User: Which surface of the target does this 63-residue minibinder cover? The target is the molybdopterin synthase sulfur carrier subunit from Planctomycetota.

Target: MVVQVLLFGPQARLVGSPSLPVEILEDRITAARVLATLAESVPQLAASLPASRLAVNHEFAESHTPIKPGDEVALIGMVSGG

Starting binder: MKLSKKQRKELEKIKKRNVVDLHKFIEKNELDKEEVEELMEIVKDNPELYEALRFYYDFYFGQ

Predicted complex (target, then binder):
Amino acid sequence: MVVQVLLFGPQARLVGSPSLPVEILEDRITAARVLATLAESVPQLAASLPASRLAVNHEFAESHTPIKPGDEVALIGMVSGG
Amino acid sequence: MKLSKKQRKELEKIKKRNVVDLHKFIEKNELDKEEVEELMEIVKDNPELYEALRFYYDFYFGQ
């Protein structure tokens, strides 16, 4: 499955694109799996990803939130203290 | 100065003030430092939205 992950502001600028395709070969994927794949494959985001979250269909997702074909997936950079 | 009447009206249409729509609002309107600061005050009660806007703010306007 290929998930198009939308990027905003700083993360879009660091990558040079408003979105990234993320290919995951599993039938059932979660927000955590997408984040892990981004961390492995996109070094430009390495510094910000530990505090970042995904939004699925415009709402912040939990680690276990399932992602389905047609979902809008966005990466949200965050400052959180830890 | 601050967000215009038109910009505030657009914010009201973002019913949940979800994080994706807020980012799209910022980029569409090309908000400056003071306007982003005002938006951060508006969403201050929502820690998740505030932390996301703070990341944007620190990157573009950080000291």

Model: It covers a largely nonpolar patch around target F8, P10, F60 and I76 through V79, bordered by R53, H58 and E72. Binder helices 2 and 4 supply most contacts. All structures and outcomes here are computed, not measured.

User: Do the replacements V20Y, E51P and F59A improve affinity? Binder V20 touches target F8 and H58, E51 shares a backbone hydrogen bond with target V79, and F59 covers target P10, R13 and L14.

Model: No, predicted affinity drops sharply, and no reliable complex emerges. Tyrosine may crowd the interface, or proline may distort helix 4.

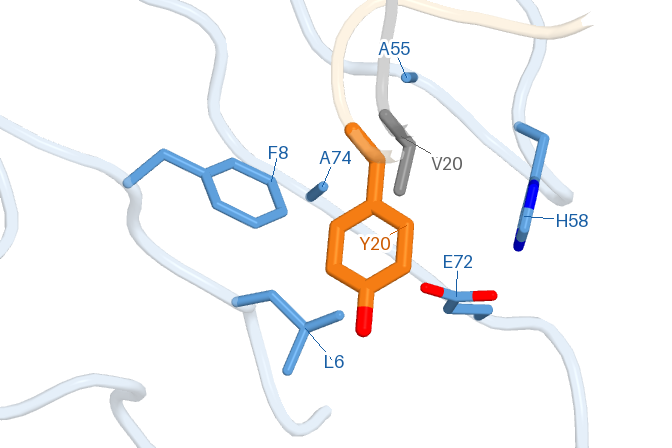
V20Y is overlaid on the earlier pose near target F8 and H58, with the old side chain gray, the new orange and target residues blue. Each close-up shows one of several predicted models, with close polar atoms joined by dashes; only those that persist from model to model count as bonds in the text.

User: Do V20L, H23W and K24R make association less stable? All three original residues touch target F8, and K24 forms a salt bridge with target E72.

Model: Yes, modelled association becomes far less stable. The binder's placement is uncertain, perhaps because three larger side chains overfill this face of helix 2.

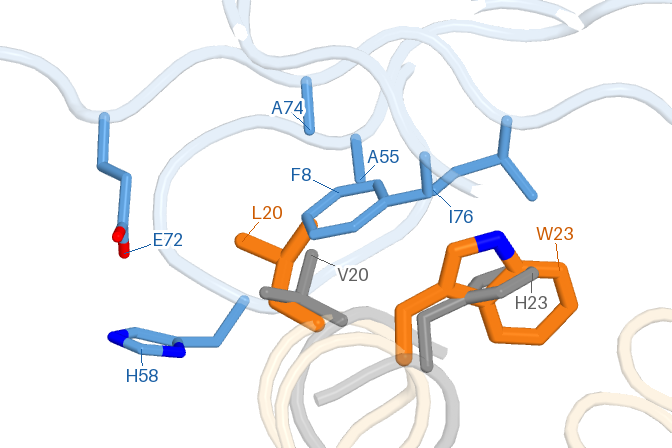
V20L and H23W are shown near target F8, H58 and I76.

User: Does binding get worse or better with N18L, H23I and F55Y? N18 touches target H58, H23 meets target F8, and F55 lies against target P10, Q11, S48, G77 and M78.

Model: Far worse, the prediction suggests. Without a dependable bound structure, contacts cannot explain the loss.

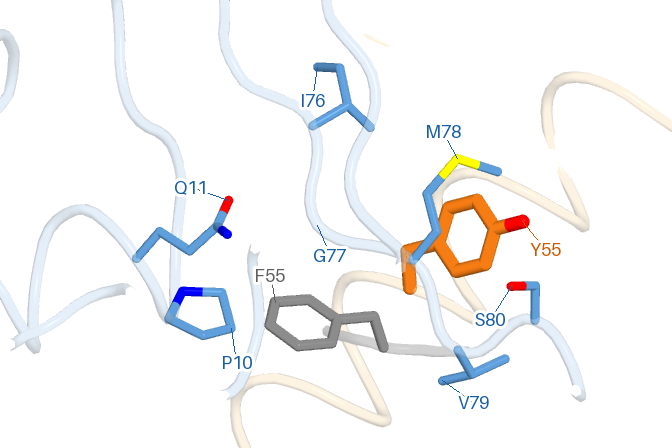
F55Y is overlaid on the earlier pose near target P10, Q11 and M78.

User: Is N18D alone, in the loop touching target H58, likely to strengthen binding?

Model: Yes, stronger binding is predicted. D18 keeps that contact and adds a hydrogen bond, plausibly because carboxylate is a good acceptor for histidine. Binder R17 now touches target E59 as K16 loses its salt bridge there, and H23 reaches target I76. This design becomes the parent sequence, the base for further replacements.

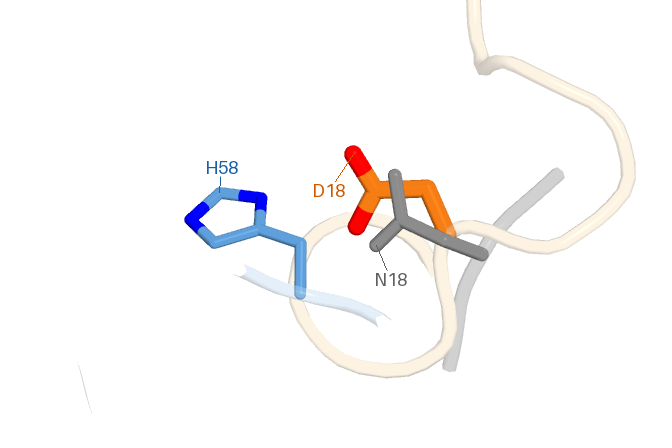
N18D is shown beside target H58.

User: Do V19K, D21S and F59L represent an improvement? V19 touches target F60 and I76 and bonds to the H58 backbone, D21 grazes that histidine, and F59 covers target P10, R13 and L14.

Model: No, a large predicted regression, with no convincing placement. Burying lysine's charge against nonpolar residues could contribute.

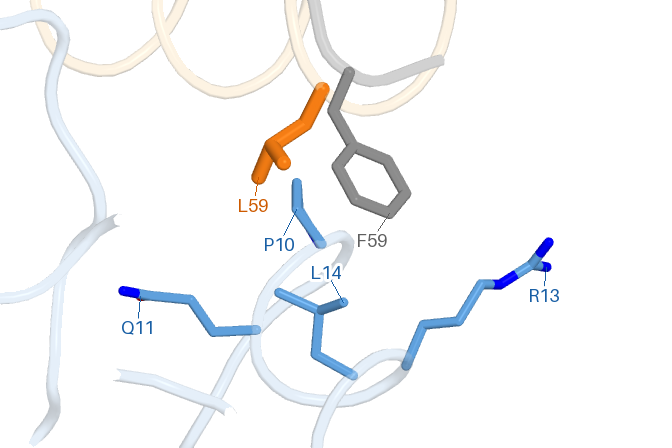
F59L is overlaid on the earlier pose near target P10, R13 and L14.

User: Does R17V improve affinity? This loop arginine rests against target E59.

Model: No, computed affinity drops. Valine makes no lasting target contact, probably lacking the reach and positive charge that suit glutamate.

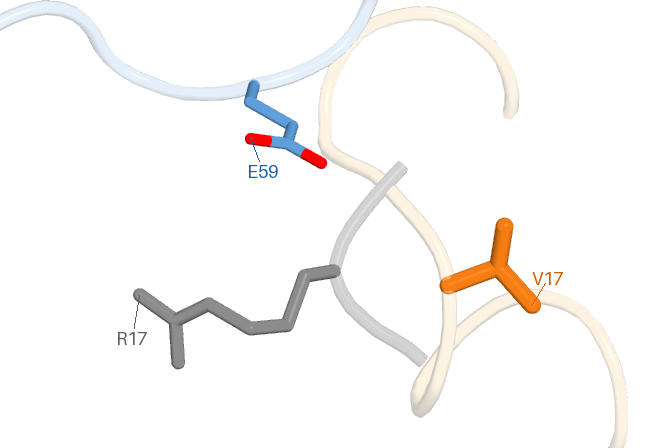
R17V is shown near target E59.

User: Does V19F, where helix 2 meets target H58, F60 and I76, destabilize association?

Model: Yes, predicted stability falls greatly. Phenylalanine still touches F60 and I76, but the backbone bond to H58 disappears, along with some contacts elsewhere. The ring probably displaces the binder.

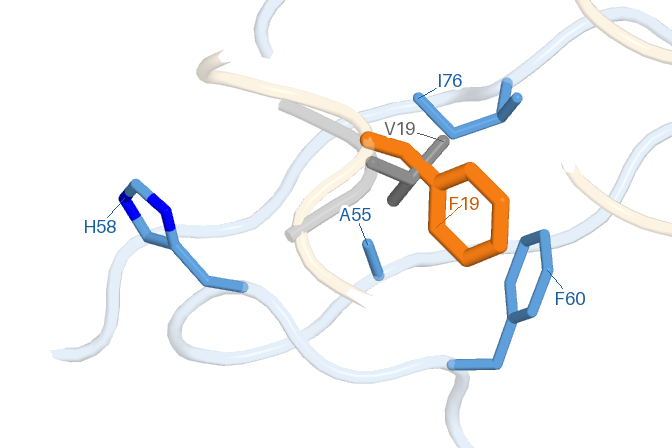
V19F is shown against target H58, F60 and I76.

User: Is binding worse or better with D18L, V19I and D58M? D18 and V19 hydrogen-bond to target H58, while binder D58 skims target V79.

Model: Far worse in the prediction, which settles on no clear arrangement. Leucine cannot supply aspartate's hydrogen bond, which is one possible cause.

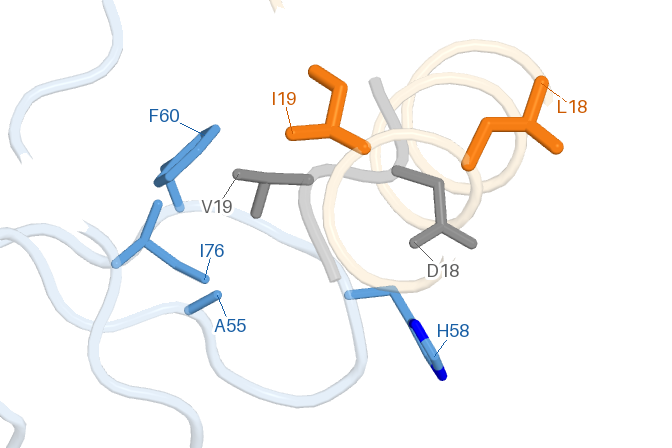
V19I and D18L are shown near target H58, F60 and I76.

User: Is V20I likely to strengthen binding? The valine contacts target F8 and H58.

Model: No, it is expected to weaken it. Isoleucine leaves F8 and touches target A55, H58, E72 and A74, while binder K24 regains its salt bridge. These added contacts do not explain the decline.

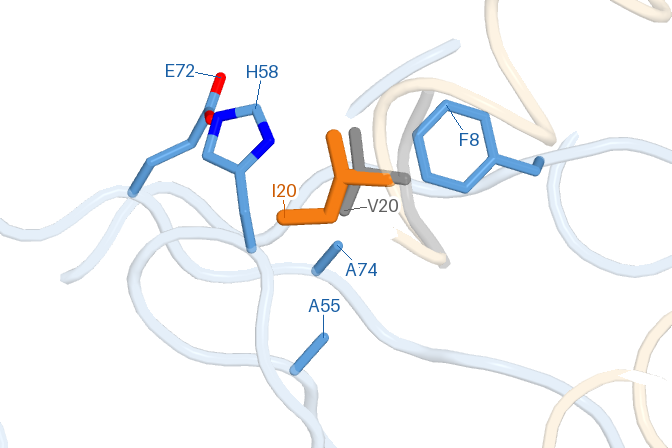
V20I is shown among target F8, A55, H58, E72 and A74.

User: Are K16F, V20L and F55E an improvement? K16 has no persistent contact, V20 meets target F8 and H58, and F55 sits between target P10 and M78.

Model: No, a large computed regression, leaving the binding mode unresolved. Glutamate may be poorly suited to the aromatic ring's site.

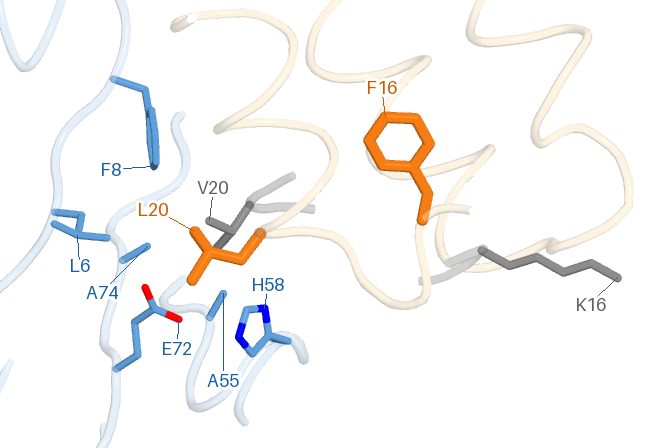
V20L and K16F are shown with target F8, H58 and E72.

User: Do V20P, F55S and F59D improve affinity? The valine touches target F8 and H58, and both phenylalanines touch target P10.

Model: No, predicted affinity falls steeply, with no trustworthy complex. Losing both rings probably strips away nonpolar packing, and proline may disturb helix 2.

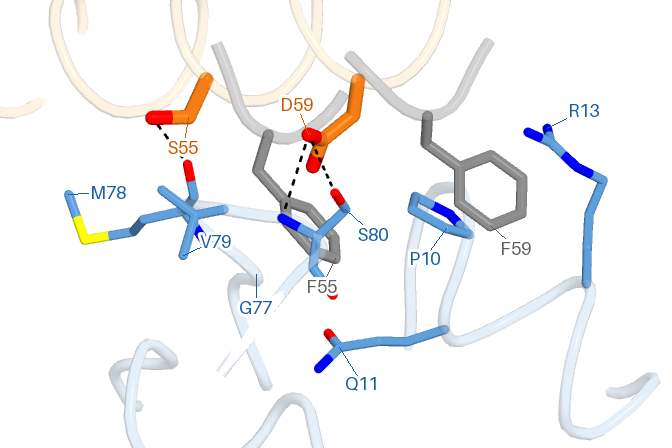
F55S and F59D are shown near target P10, R13 and M78.

User: Do D18E, F55E and Y60Q make association less stable? D18 bonds to target H58, F55 and Y60 touch target P10, and Y60 bonds to the target G9 backbone.

Model: Yes, far less stable in the model. No clear pose forms, possibly because polar side chains replace two rings around target P10.

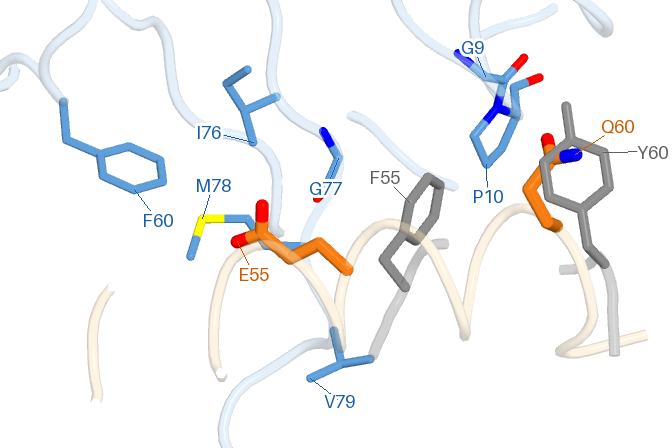
F55E and Y60Q are overlaid on the earlier pose near target G9, P10 and M78.

User: Does binding get worse or better with D18G, replacing the aspartate bonded to target H58?

Model: Much worse, by prediction. Glycine only brushes H58, and binder R17 and H23 lose target E59 and I76, respectively. The missing hydrogen bond and a looser loop are likely reasons.

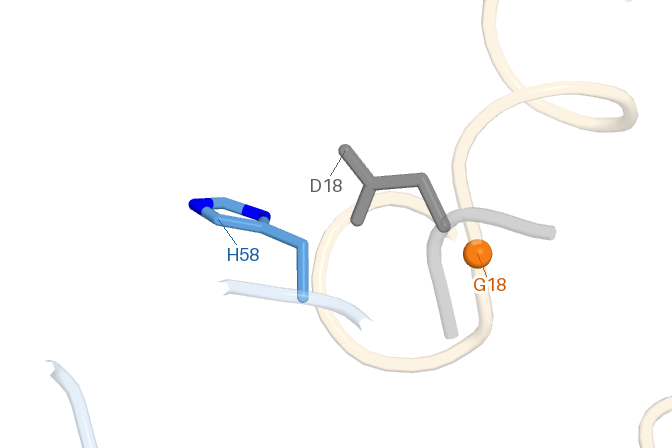
D18G is shown beside target H58.

User: Are R17H, D18E and R54M likely to strengthen binding? The original residues touch target E59, H58 and V79, respectively.

Model: No, predicted binding weakens greatly, and the interface is undefined. Glutamate keeps aspartate's charge but may be too long, though its effect is not isolated.

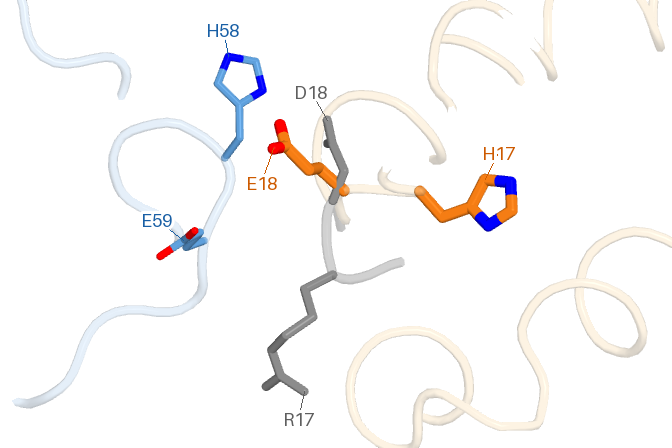
D18E and R17H are shown near target H58 and E59.

User: Do D21L, R54L and F55G represent an improvement? D21 grazes target H58, R54 touches target V79, and F55 contacts target P10, Q11, S48, G77 and M78.

Model: No, a predicted regression. L21 rests on H58 and L54 on V79, but G55 scarcely reaches the target, and neighbouring helix 4 residues lose contacts. Removing the ring probably outweighs any gains.

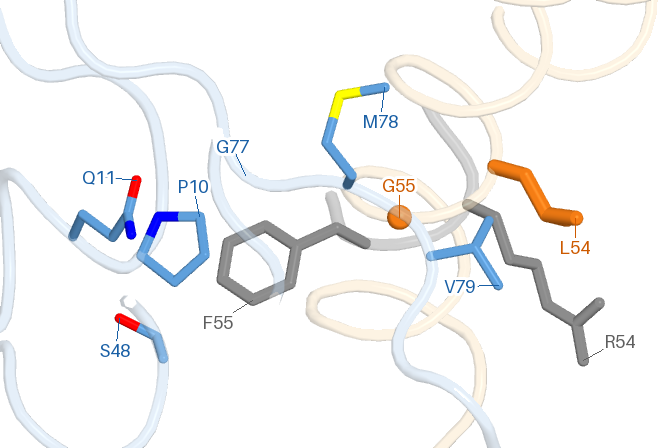
F55G and R54L are shown near target P10, M78 and V79.

User: Do A52S, D58H and F59N improve affinity? A52 skims target F60 and I76 through M78, D58 grazes target V79, and F59 covers target P10, R13 and L14.

Model: Yes, predicted affinity improves, making this design the parent sequence. S52 remains a light contact, binder H58 has no steady partner, and N59 keeps only P10. Binder K24 regains target E72, E27 meets target F8, and Y60 trades its hydrogen bond to target G9 for one to R13, while H23 loses target I76. This resettling may explain the gain, but no single replacement can be credited.

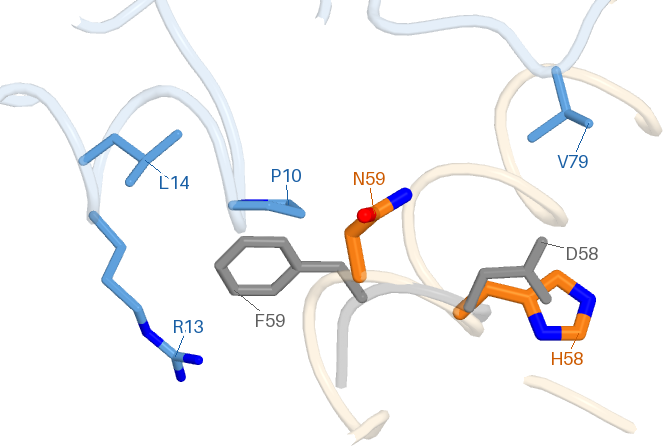
F59N and D58H are shown near target P10, R13, L14 and V79.

User: Do V19P, E27D and E51G destabilize association? The original residues hydrogen-bond to the backbones of target H58, G9 and V79, respectively.

Model: No, modelled stability is about the same, so the parent sequence stays. P19 loses its bond but still touches target F60 and I76, D27 keeps its bond, and G51 makes only glancing contacts. Gains and losses may cancel.

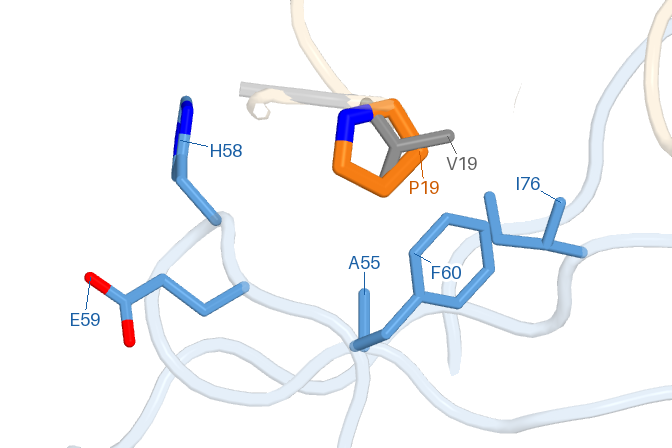
V19P is shown near target H58, F60 and I76.

User: Is binding worse or better with V19P, L49V and F55Y? V19 meets target H58, F60 and I76, L49 grazes that F60, and F55 sits between target P10 and M78.

Model: Better, the prediction suggests, and this design is kept. P19 retains F60 and I76, V49 stays marginal, Y55 keeps most of the ring's contacts, and binder H23 regains target I76. Proline may suit the start of helix 2. Both V19P and F55Y appeared in designs that did not improve, so their context probably matters.

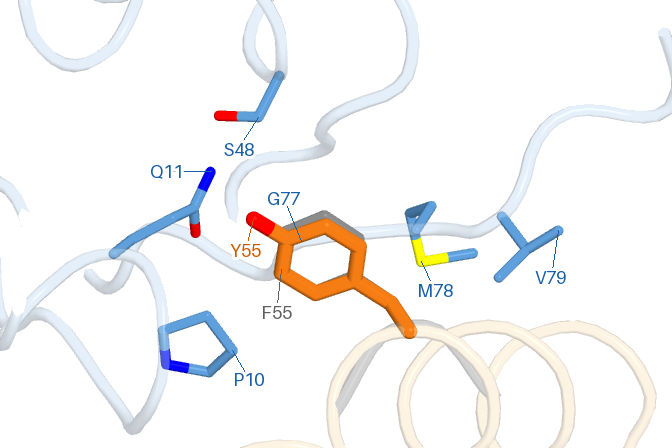
F55Y is shown among target P10, Q11, S48, G77 and M78.

User: Which design is best overall?

Model: That last one, carrying N18D, V19P, L49V, A52S, F55Y, D58H and F59N. Its interface is confidently modelled, and its predicted binding is far better than the starting binder's.

Final binder: MKLSKKQRKELEKIKKRDPVDLHKFIEKNELDKEEVEELMEIVKDNPEVYESLRYYYHNYFGQ

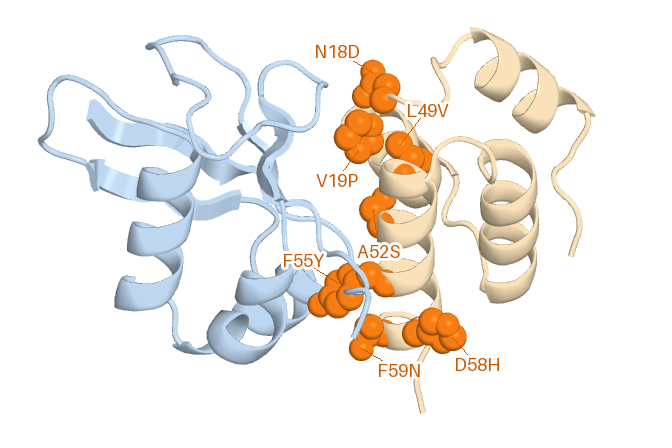
The final complex shows the target pale blue, the binder pale orange and the replaced side chains as orange spheres.

User: What does this target want from a binder?

Model: The predictions favor aspartate at binder position 18 for target H58, compact proline or valine at 19 against target F60 and I76, and valine at 20. They also favor an aromatic ring at 55 between target P10 and M78, although that position only changed alongside others. Position 59 can do without a ring.

In the best model, binder Y56 and Y60 cover target G9 and P10, H23 meets target F8, and E27 and E51 bond to the target backbone. Binder K24 and E48 pair with target E72 and R53.

The predictions argue against valine at 17, glycine at 18, phenylalanine at 19 and larger side chains at 20, and less directly against charge at 19 or small or acidic residues at 55.